# Side-chain choices for an antibody Fv against an AsnC-type protein

How does an antibody cover exposed hydrophobic side chains when charged residues lie right beside them? Burying the first kind is usually favorable, but taking water away from the second is costly unless the binder supplies polar partners. That was the problem at this site on an HTH asnC-type domain-containing protein from Sphingomonadales, where a helix and its neighboring strands and loops mixed methionines and aromatic rings with acidic and basic groups.

All structures and binding effects here were computed, not measured, so they remain predictions however plausible they look.

Target sequence: MLDAVDRRILNQLRLNARITNTALAREVGLSESACLRRLKIMEKSGVIRGYTAVVAGVDTDEGTVAIVQVELLRQSEEYLSRFEAAMRKHAQIREWYLLTGMGDYLLRVQIADMEDYATFHREVLSRLPGVSRITSSFAMRSHRKA

Starting Fv: VH: QVQLQESGPGLVKPSETLSLTCTVSGFSATNAIVHWVRQAPGKGLEWLGVILETDLTNYNTPFTSRLTISVDTSKNQFSLKLSSVTAADTAVYYCARHANRAMNHWGQGTLVTVSS VL: EIVLTQSPDFQSVTPKEKVTITCRASQSVGSKLHWYQQKPDQSPKLLIKHATTLQSGIPSRFSGSGSGTDFTLTINSLEAEDAATYYCQQDIIGPITFGQGTKLEIK

In silico complex, binder last:
């Protein structure tokens, strides 16, 4: 279970993952060694699963987002696993959610414009394994809190 | 040369279905992106919807229950059907090709009047 | 839905003058704003795409500027044939929307 200090460390990392250990320790009221030890424990235990960069033109608000609902022909764990494995191969599919009850997925897809989405739909979404129907909403401006 | 031409009946009775065809030349309807836009007399432009593929369409919110946009690639034709029309649907209807990231080619438009 | 508000709605202008038409978006559209010219009884014609890119065959007296929420169409030396209604249009977020139009007439 995370204590209050661990949660403060995590909150600071959400704001700035490149914060120095010295600055982080000062922000949360720990010695540098205590702060580093807690950080390493959270990394080793999987509480912190990794770090990533936000790169212009790849993960920005400059483009358009399509919200795509995908219905599958079958809902067995084998089919869901194949579908998810296929989605992981495509960087434009930024996240997905399995919706309860129907085996439907809701996808957030990064697109540059309408022509880009038409190409992505034809070449990627329609070829995902087990797809029976695709419904999408265009041109949503996304905002994701870090 | 890219051309689009709208056609259909100029008069439609209230509660009936407005049905238009957009015939295209100079490009293939296959994988083409075509919008439908209308303009009531003396008013501005109103976007109705777009078709990106046979099974990929997007409609303006007020029309989602009444509007169907489709394509017949073998005839190089796009179609618009708007059900349950009223006098408020009287307008010039345009089809427009979306290429090079904008609606860059438009048909001449066709006036549809909804009247008893 | 993104509302595009143009100013002015109407302007009577003298040939050779500089004309400026503005389009204000209710929320940011980035650079995904386009300008159309519509002459009486004609279909719209694309003038400028993506705020600043002048289309082939459009006279160089036309230019566009702006990004985000505030955009401007400029006609540097008005010609008589420029009498028309001008529309801005965004396609960053559905539904696609147009401004209400700006009608230019020649004095």

Binder residues carry H: for the heavy chain or L: for the light chain, and target residues have no prefix. Numbering is sequential along each chain and follows no antibody scheme.

In the starting model, H:I33, H:H35, H:V50, H:L52 and L:I96 gathered around M114 on the target helix. Salt bridges flanked them, joining H:R101 to D113 and H:E53 to R122.

## H:N100K and L:S31T

H:N100 in CDR-H3 hydrogen-bonded to E115 through its backbone, while L:S31 in CDR-L1 had no steady contact with the target. Changing them to lysine and threonine, respectively, was predicted to stabilize the complex, and both mutations were carried forward.

H:K100 kept the backbone bond, L:T31 still had no lasting partner, and H:D55 gained a hydrogen bond to H121. A positive charge near the acidic E115 may have helped, but the contacts gave no clear explanation, and neither mutation was tested alone.

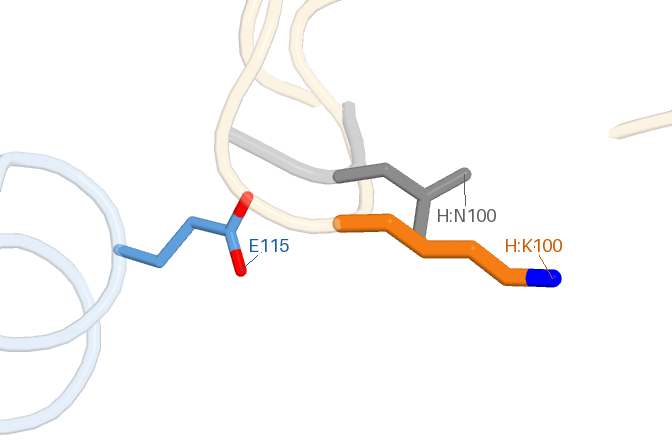
H:N100K beside E115, with the old side chain in gray, the new one in orange and the target residue in blue. Each close-up shows one of several predicted models, with close polar atoms joined by dashes; the description keeps to bonds found in a majority of the models.

## H:H98V

This variant put valine in place of the CDR-H3 histidine that lay against E115. Computed binding fell sharply relative to the best design so far, and the histidine stayed.

No reliable bound arrangement emerged, so there were no new contacts to read. A short, branched hydrocarbon may have been a poor substitute for a polar ring beside a carboxylate, or it may have changed the shape of the loop.

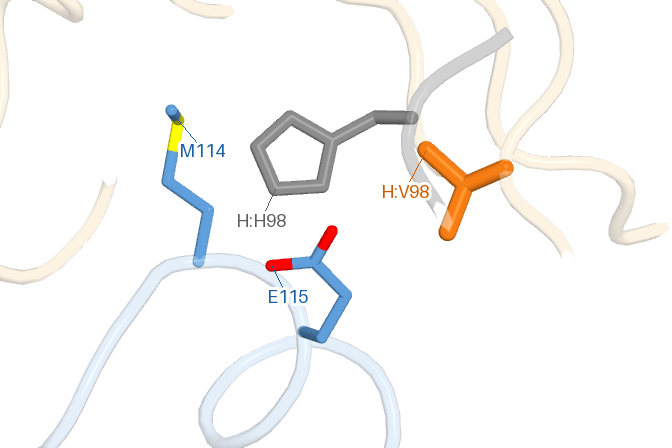
H:H98V with target residues M114 and E115.

## H:L56N and H:R101H

H:L56 in CDR-H2 rested on Y117 and H121, while H:R101 in CDR-H3 paired with D113 and bonded to E115 through its backbone. With asparagine and histidine in their places, the Fv was a poorer predicted binder, and neither mutation was kept.

H:N56 still touched H121 and hydrogen-bonded to S136, but left Y117. H:H101 retained the backbone bond, with a hydrogen bond to D113 replacing the salt bridge. Among other shifts, H:E53 lost its salt bridge to R122. The new hydrogen bonds probably did not repay the lost charge pairing and hydrophobic cover, though the cost could not be assigned to either mutation.

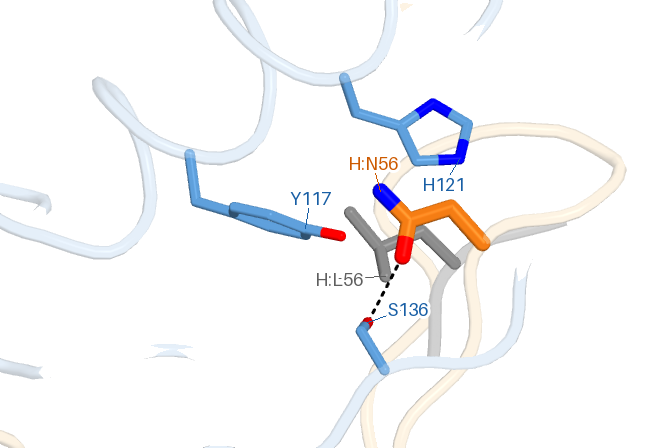
H:L56N with Y117, H121 and S136.

## L:P95S

L:P95, a CDR-L3 proline with no persistent target contact, became serine. Computed binding went up, making this the best design so far.

L:S95 packed against M140, and H:H98 now reached M114, although the bond from H:D55 to H121 disappeared. Proline restricts the backbone, so removing it may have let the loop settle closer to the target.

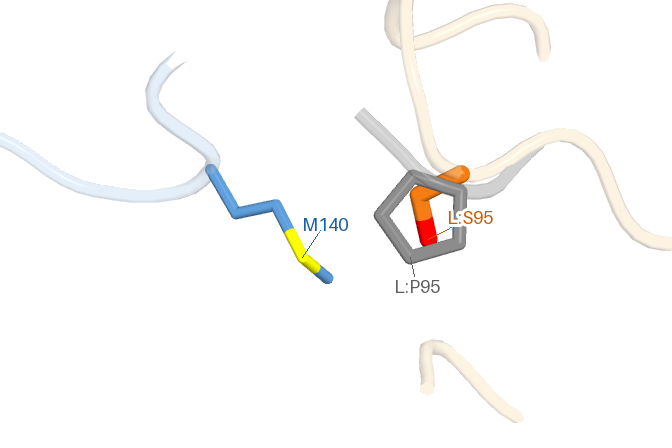
L:P95S and target residue M140.

## L:I93V

In the updated design, L:I93 in CDR-L3 touched T64, I111, M114 and F138. Trimming it to valine left computed binding essentially unchanged, so isoleucine was retained.

L:V93 reached the same residues and also D113. Both side chains are hydrophobic and branched at the beta carbon, which probably made them interchangeable here.

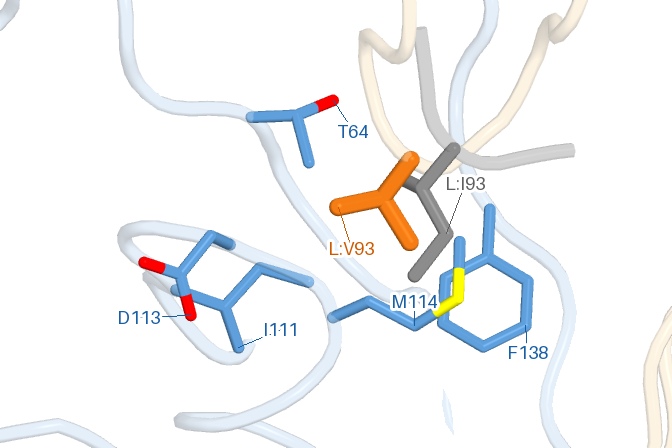
L:I93V among T64, I111, D113, M114 and F138.

## H:L56Y and H:N58M

These CDR-H2 mutations enlarged H:L56, which lay on Y117 and H121, and lengthened H:N58, which lay on F138. Together they were predicted to destabilize the complex and were dropped.

Each new side chain kept those partners, and the tyrosine added a hydrogen bond to the backbone of S136. Further contacts appeared elsewhere, while L:I93 lost I111. The contacts did not explain the decline, a reminder that a busier interface need not be a more favorable one.

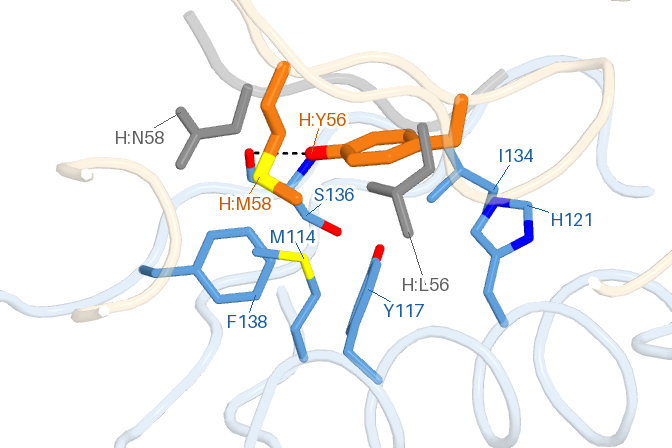
H:L56Y and H:N58M with nearby target residues, including Y117, H121, S136 and F138.

## H:N31Q and H:I33V

In CDR-H1, H:N31 leaned on R122, and H:I33 spanned M114, E115 and A118. Extending the first to glutamine and shortening the second to valine lowered computed binding, so the variant was set aside.

H:Q31 still met R122, but H:V33 reached only M114. H:R101 gained a salt bridge to D116, while L:D91 came close to the like-charged D113. Thinner coverage of the helix and repulsion between the acids were both plausible costs, although the mutations were not separated.

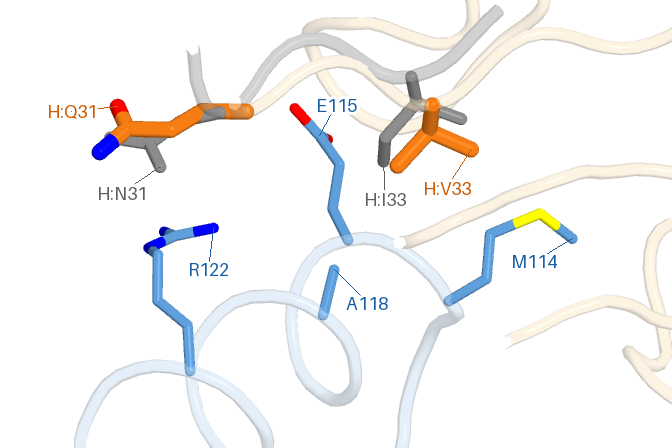
H:I33V and H:N31Q with M114, E115, A118 and R122.

## H:L56K and H:R101G

Lysine replaced the leucine on Y117 and H121, and glycine replaced the arginine paired with D113. The result was a far poorer predicted binder and went no further.

H:G101 preserved the backbone bond to E115 but had no side chain to offer D113. H:K56 left H121, lay against Y117 and F138, and bonded to the backbone of S136. Losing the salt bridge and loosening CDR-H3 could explain the drop, consistent with the milder decline when histidine kept a hydrogen bond to D113. However, both variants also changed H:L56, so the arginine's share remained uncertain.

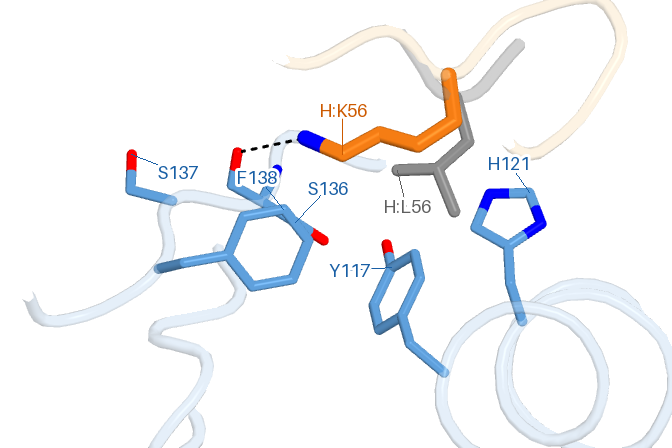
H:L56K with Y117, H121, S136, S137 and F138.

## H:E53L

H:E53 in CDR-H2 lay along R122 and formed a salt bridge with it. A leucine here was predicted to destabilize the complex, and glutamate remained.

H:L53 contacted Y117, A118 and H121 instead. Its neighbors shifted too, with H:N31 losing R122, H:H35 losing M114 and H:L52 trading A118 for F138. The added hydrophobic contact apparently could not compensate for giving up the charge pair and disturbing the surrounding fit.

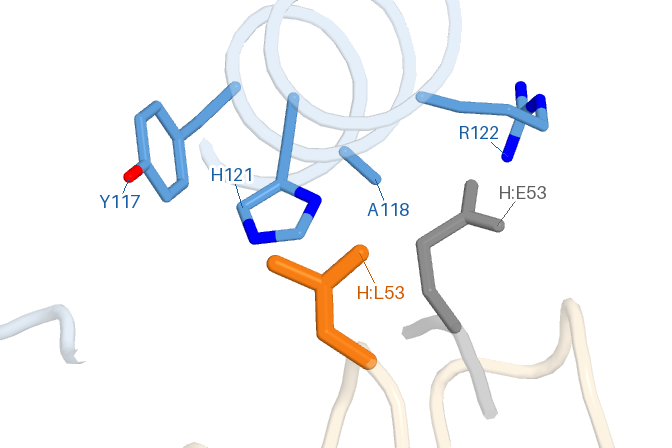
H:E53L with Y117, A118, H121 and R122.

## H:L52K

H:L52 in CDR-H2, which sat against M114 and A118, became lysine. Computed binding dropped steeply, and the mutation was discarded.

The model gave no trustworthy placement for this variant. The likely difficulty was pressing a charged amino group onto methionine and alanine side chains, neither of which could replace the water it would lose.

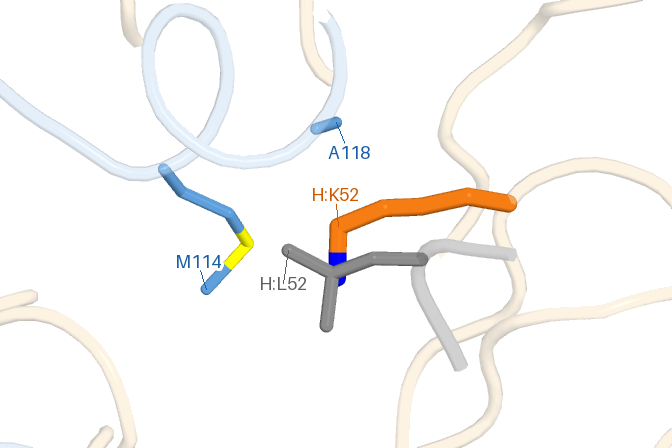
H:L52K with M114 and A118.

## L:G94M

L:G94 in CDR-L3 only grazed F138. Substituting methionine gave a better predicted binder, which became the best design so far.

L:M94 packed against both M114 and F138, while its neighbor L:I93 withdrew from those residues and from I111. The flexible, nonpolar side chain probably filled the space between helix and strand better than the adjacent isoleucine had.

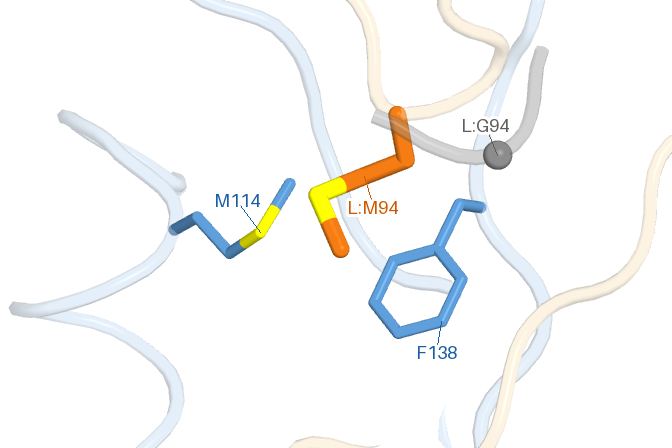
L:G94M with M114 and F138.

## H:N58V

This mutation exchanged the asparagine resting on F138 for valine. Predicted stability was about the same, and H:N58 was kept.

H:V58 also touched F138, while L:S95 lost contact with M140. The position did not seem to need an amide, though any benefit from a more hydrophobic side chain may have been offset elsewhere.

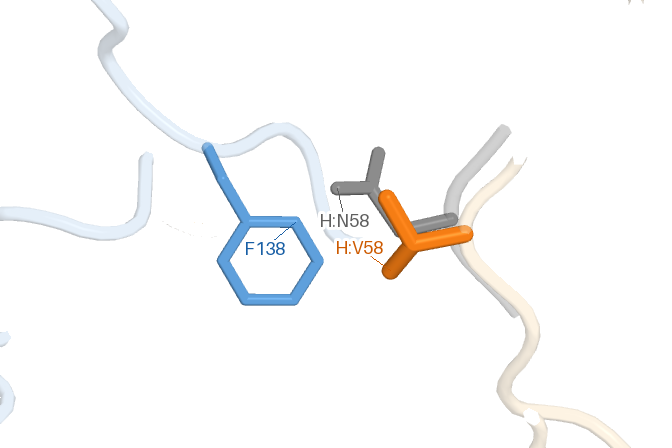
H:N58V beside F138.

## H:L52W

Here tryptophan took the place of the leucine covering M114 and A118. It was predicted to destabilize the complex severely, so leucine stayed.

H:W52 contacted M114, Y117, A118 and F138 and hydrogen-bonded to the backbone of M114. L:M94 and L:I96 gained contacts, but H:N31 lost R122 and L:S95 lost M140. The bulky ring may have wedged the center of the interface and loosened its edges. Together with the lysine result, this suggested that the position needed both nonpolar character and moderate size.

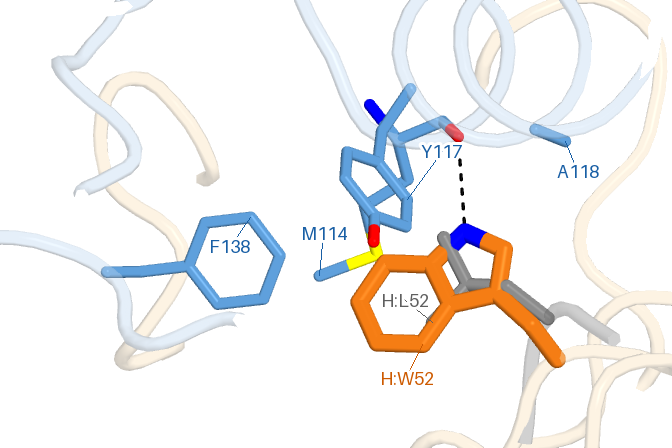
H:L52W with M114, Y117, A118 and F138.

## L:S28N

L:S28 in CDR-L1, which had no consistent partner on the target, became asparagine. Computed binding held roughly level, and the mutation was not adopted.

L:N28 made no steady contact either, so exchanging small polar residues there probably altered little at the interface.

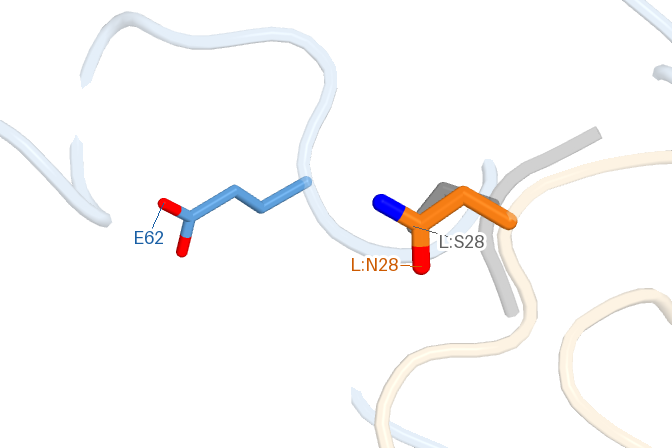
L:S28N and target residue E62.

## L:I92L

L:I92 in CDR-L3 lightly brushed E62 and T64. Its isomer leucine made the Fv neither a better nor a poorer predicted binder, and isoleucine remained.

L:L92 only skimmed T64. With so little contact, the position of the side-chain branch presumably mattered little.

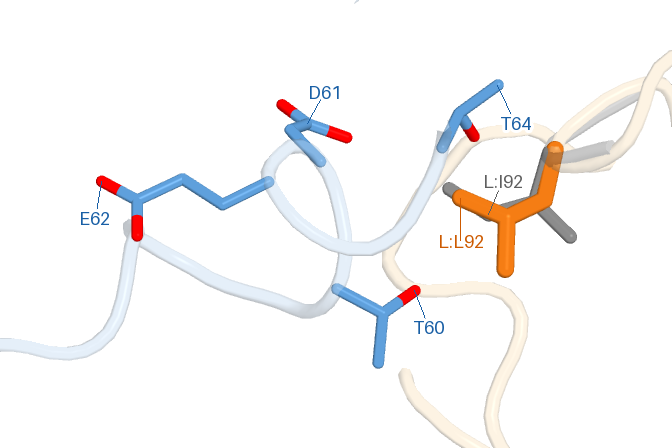
L:I92L with T60, D61, E62 and T64.

## The final design and what the predictions favored

The best design overall carried H:N100K, L:S31T, L:G94M and L:P95S, and it was a far better predicted binder than the starting Fv.

Final Fv: VH: QVQLQESGPGLVKPSETLSLTCTVSGFSATNAIVHWVRQAPGKGLEWLGVILETDLTNYNTPFTSRLTISVDTSKNQFSLKLSSVTAADTAVYYCARHAKRAMNHWGQGTLVTVSS VL: EIVLTQSPDFQSVTPKEKVTITCRASQSVGTKLHWYQQKPDQSPKLLIKHATTLQSGIPSRFSGSGSGTDFTLTINSLEAEDAATYYCQQDIIMSITFGQGTKLEIK

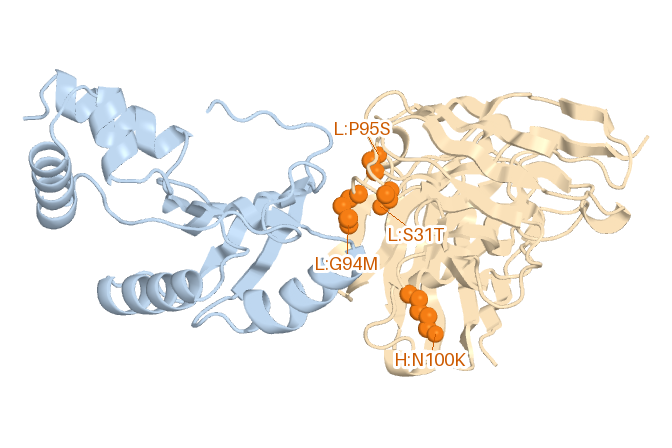
The final complex, with the target in pale blue, the binder in pale orange and the side chains that differ from the start as orange spheres.

The confidently modelled interface centered on hydrophobic cover for M114, A118 and F138. The predictions favored a medium-sized aliphatic residue at H:52, methionine at L:94, and serine over proline at L:95, beside M140. Isoleucine at H:33 and leucine at H:56 extended the cover along the helix, although their replacements were tested only in pairs.

Around that center, the predictions favored polar partners for the target's charges: glutamate at H:53 for R122, histidine at H:98 against E115 and, on paired evidence, arginine at H:101 for D113. The backbone at H:100 and H:101 also held E115. There was more latitude at H:58, L:28, L:92 and L:93, where modest single changes were neutral.

The changes to avoid, by these predictions, were a positive charge or a bulky ring at H:52, valine at H:98, and mutations that gave up the flanking salt bridges, even when new contacts appeared in exchange.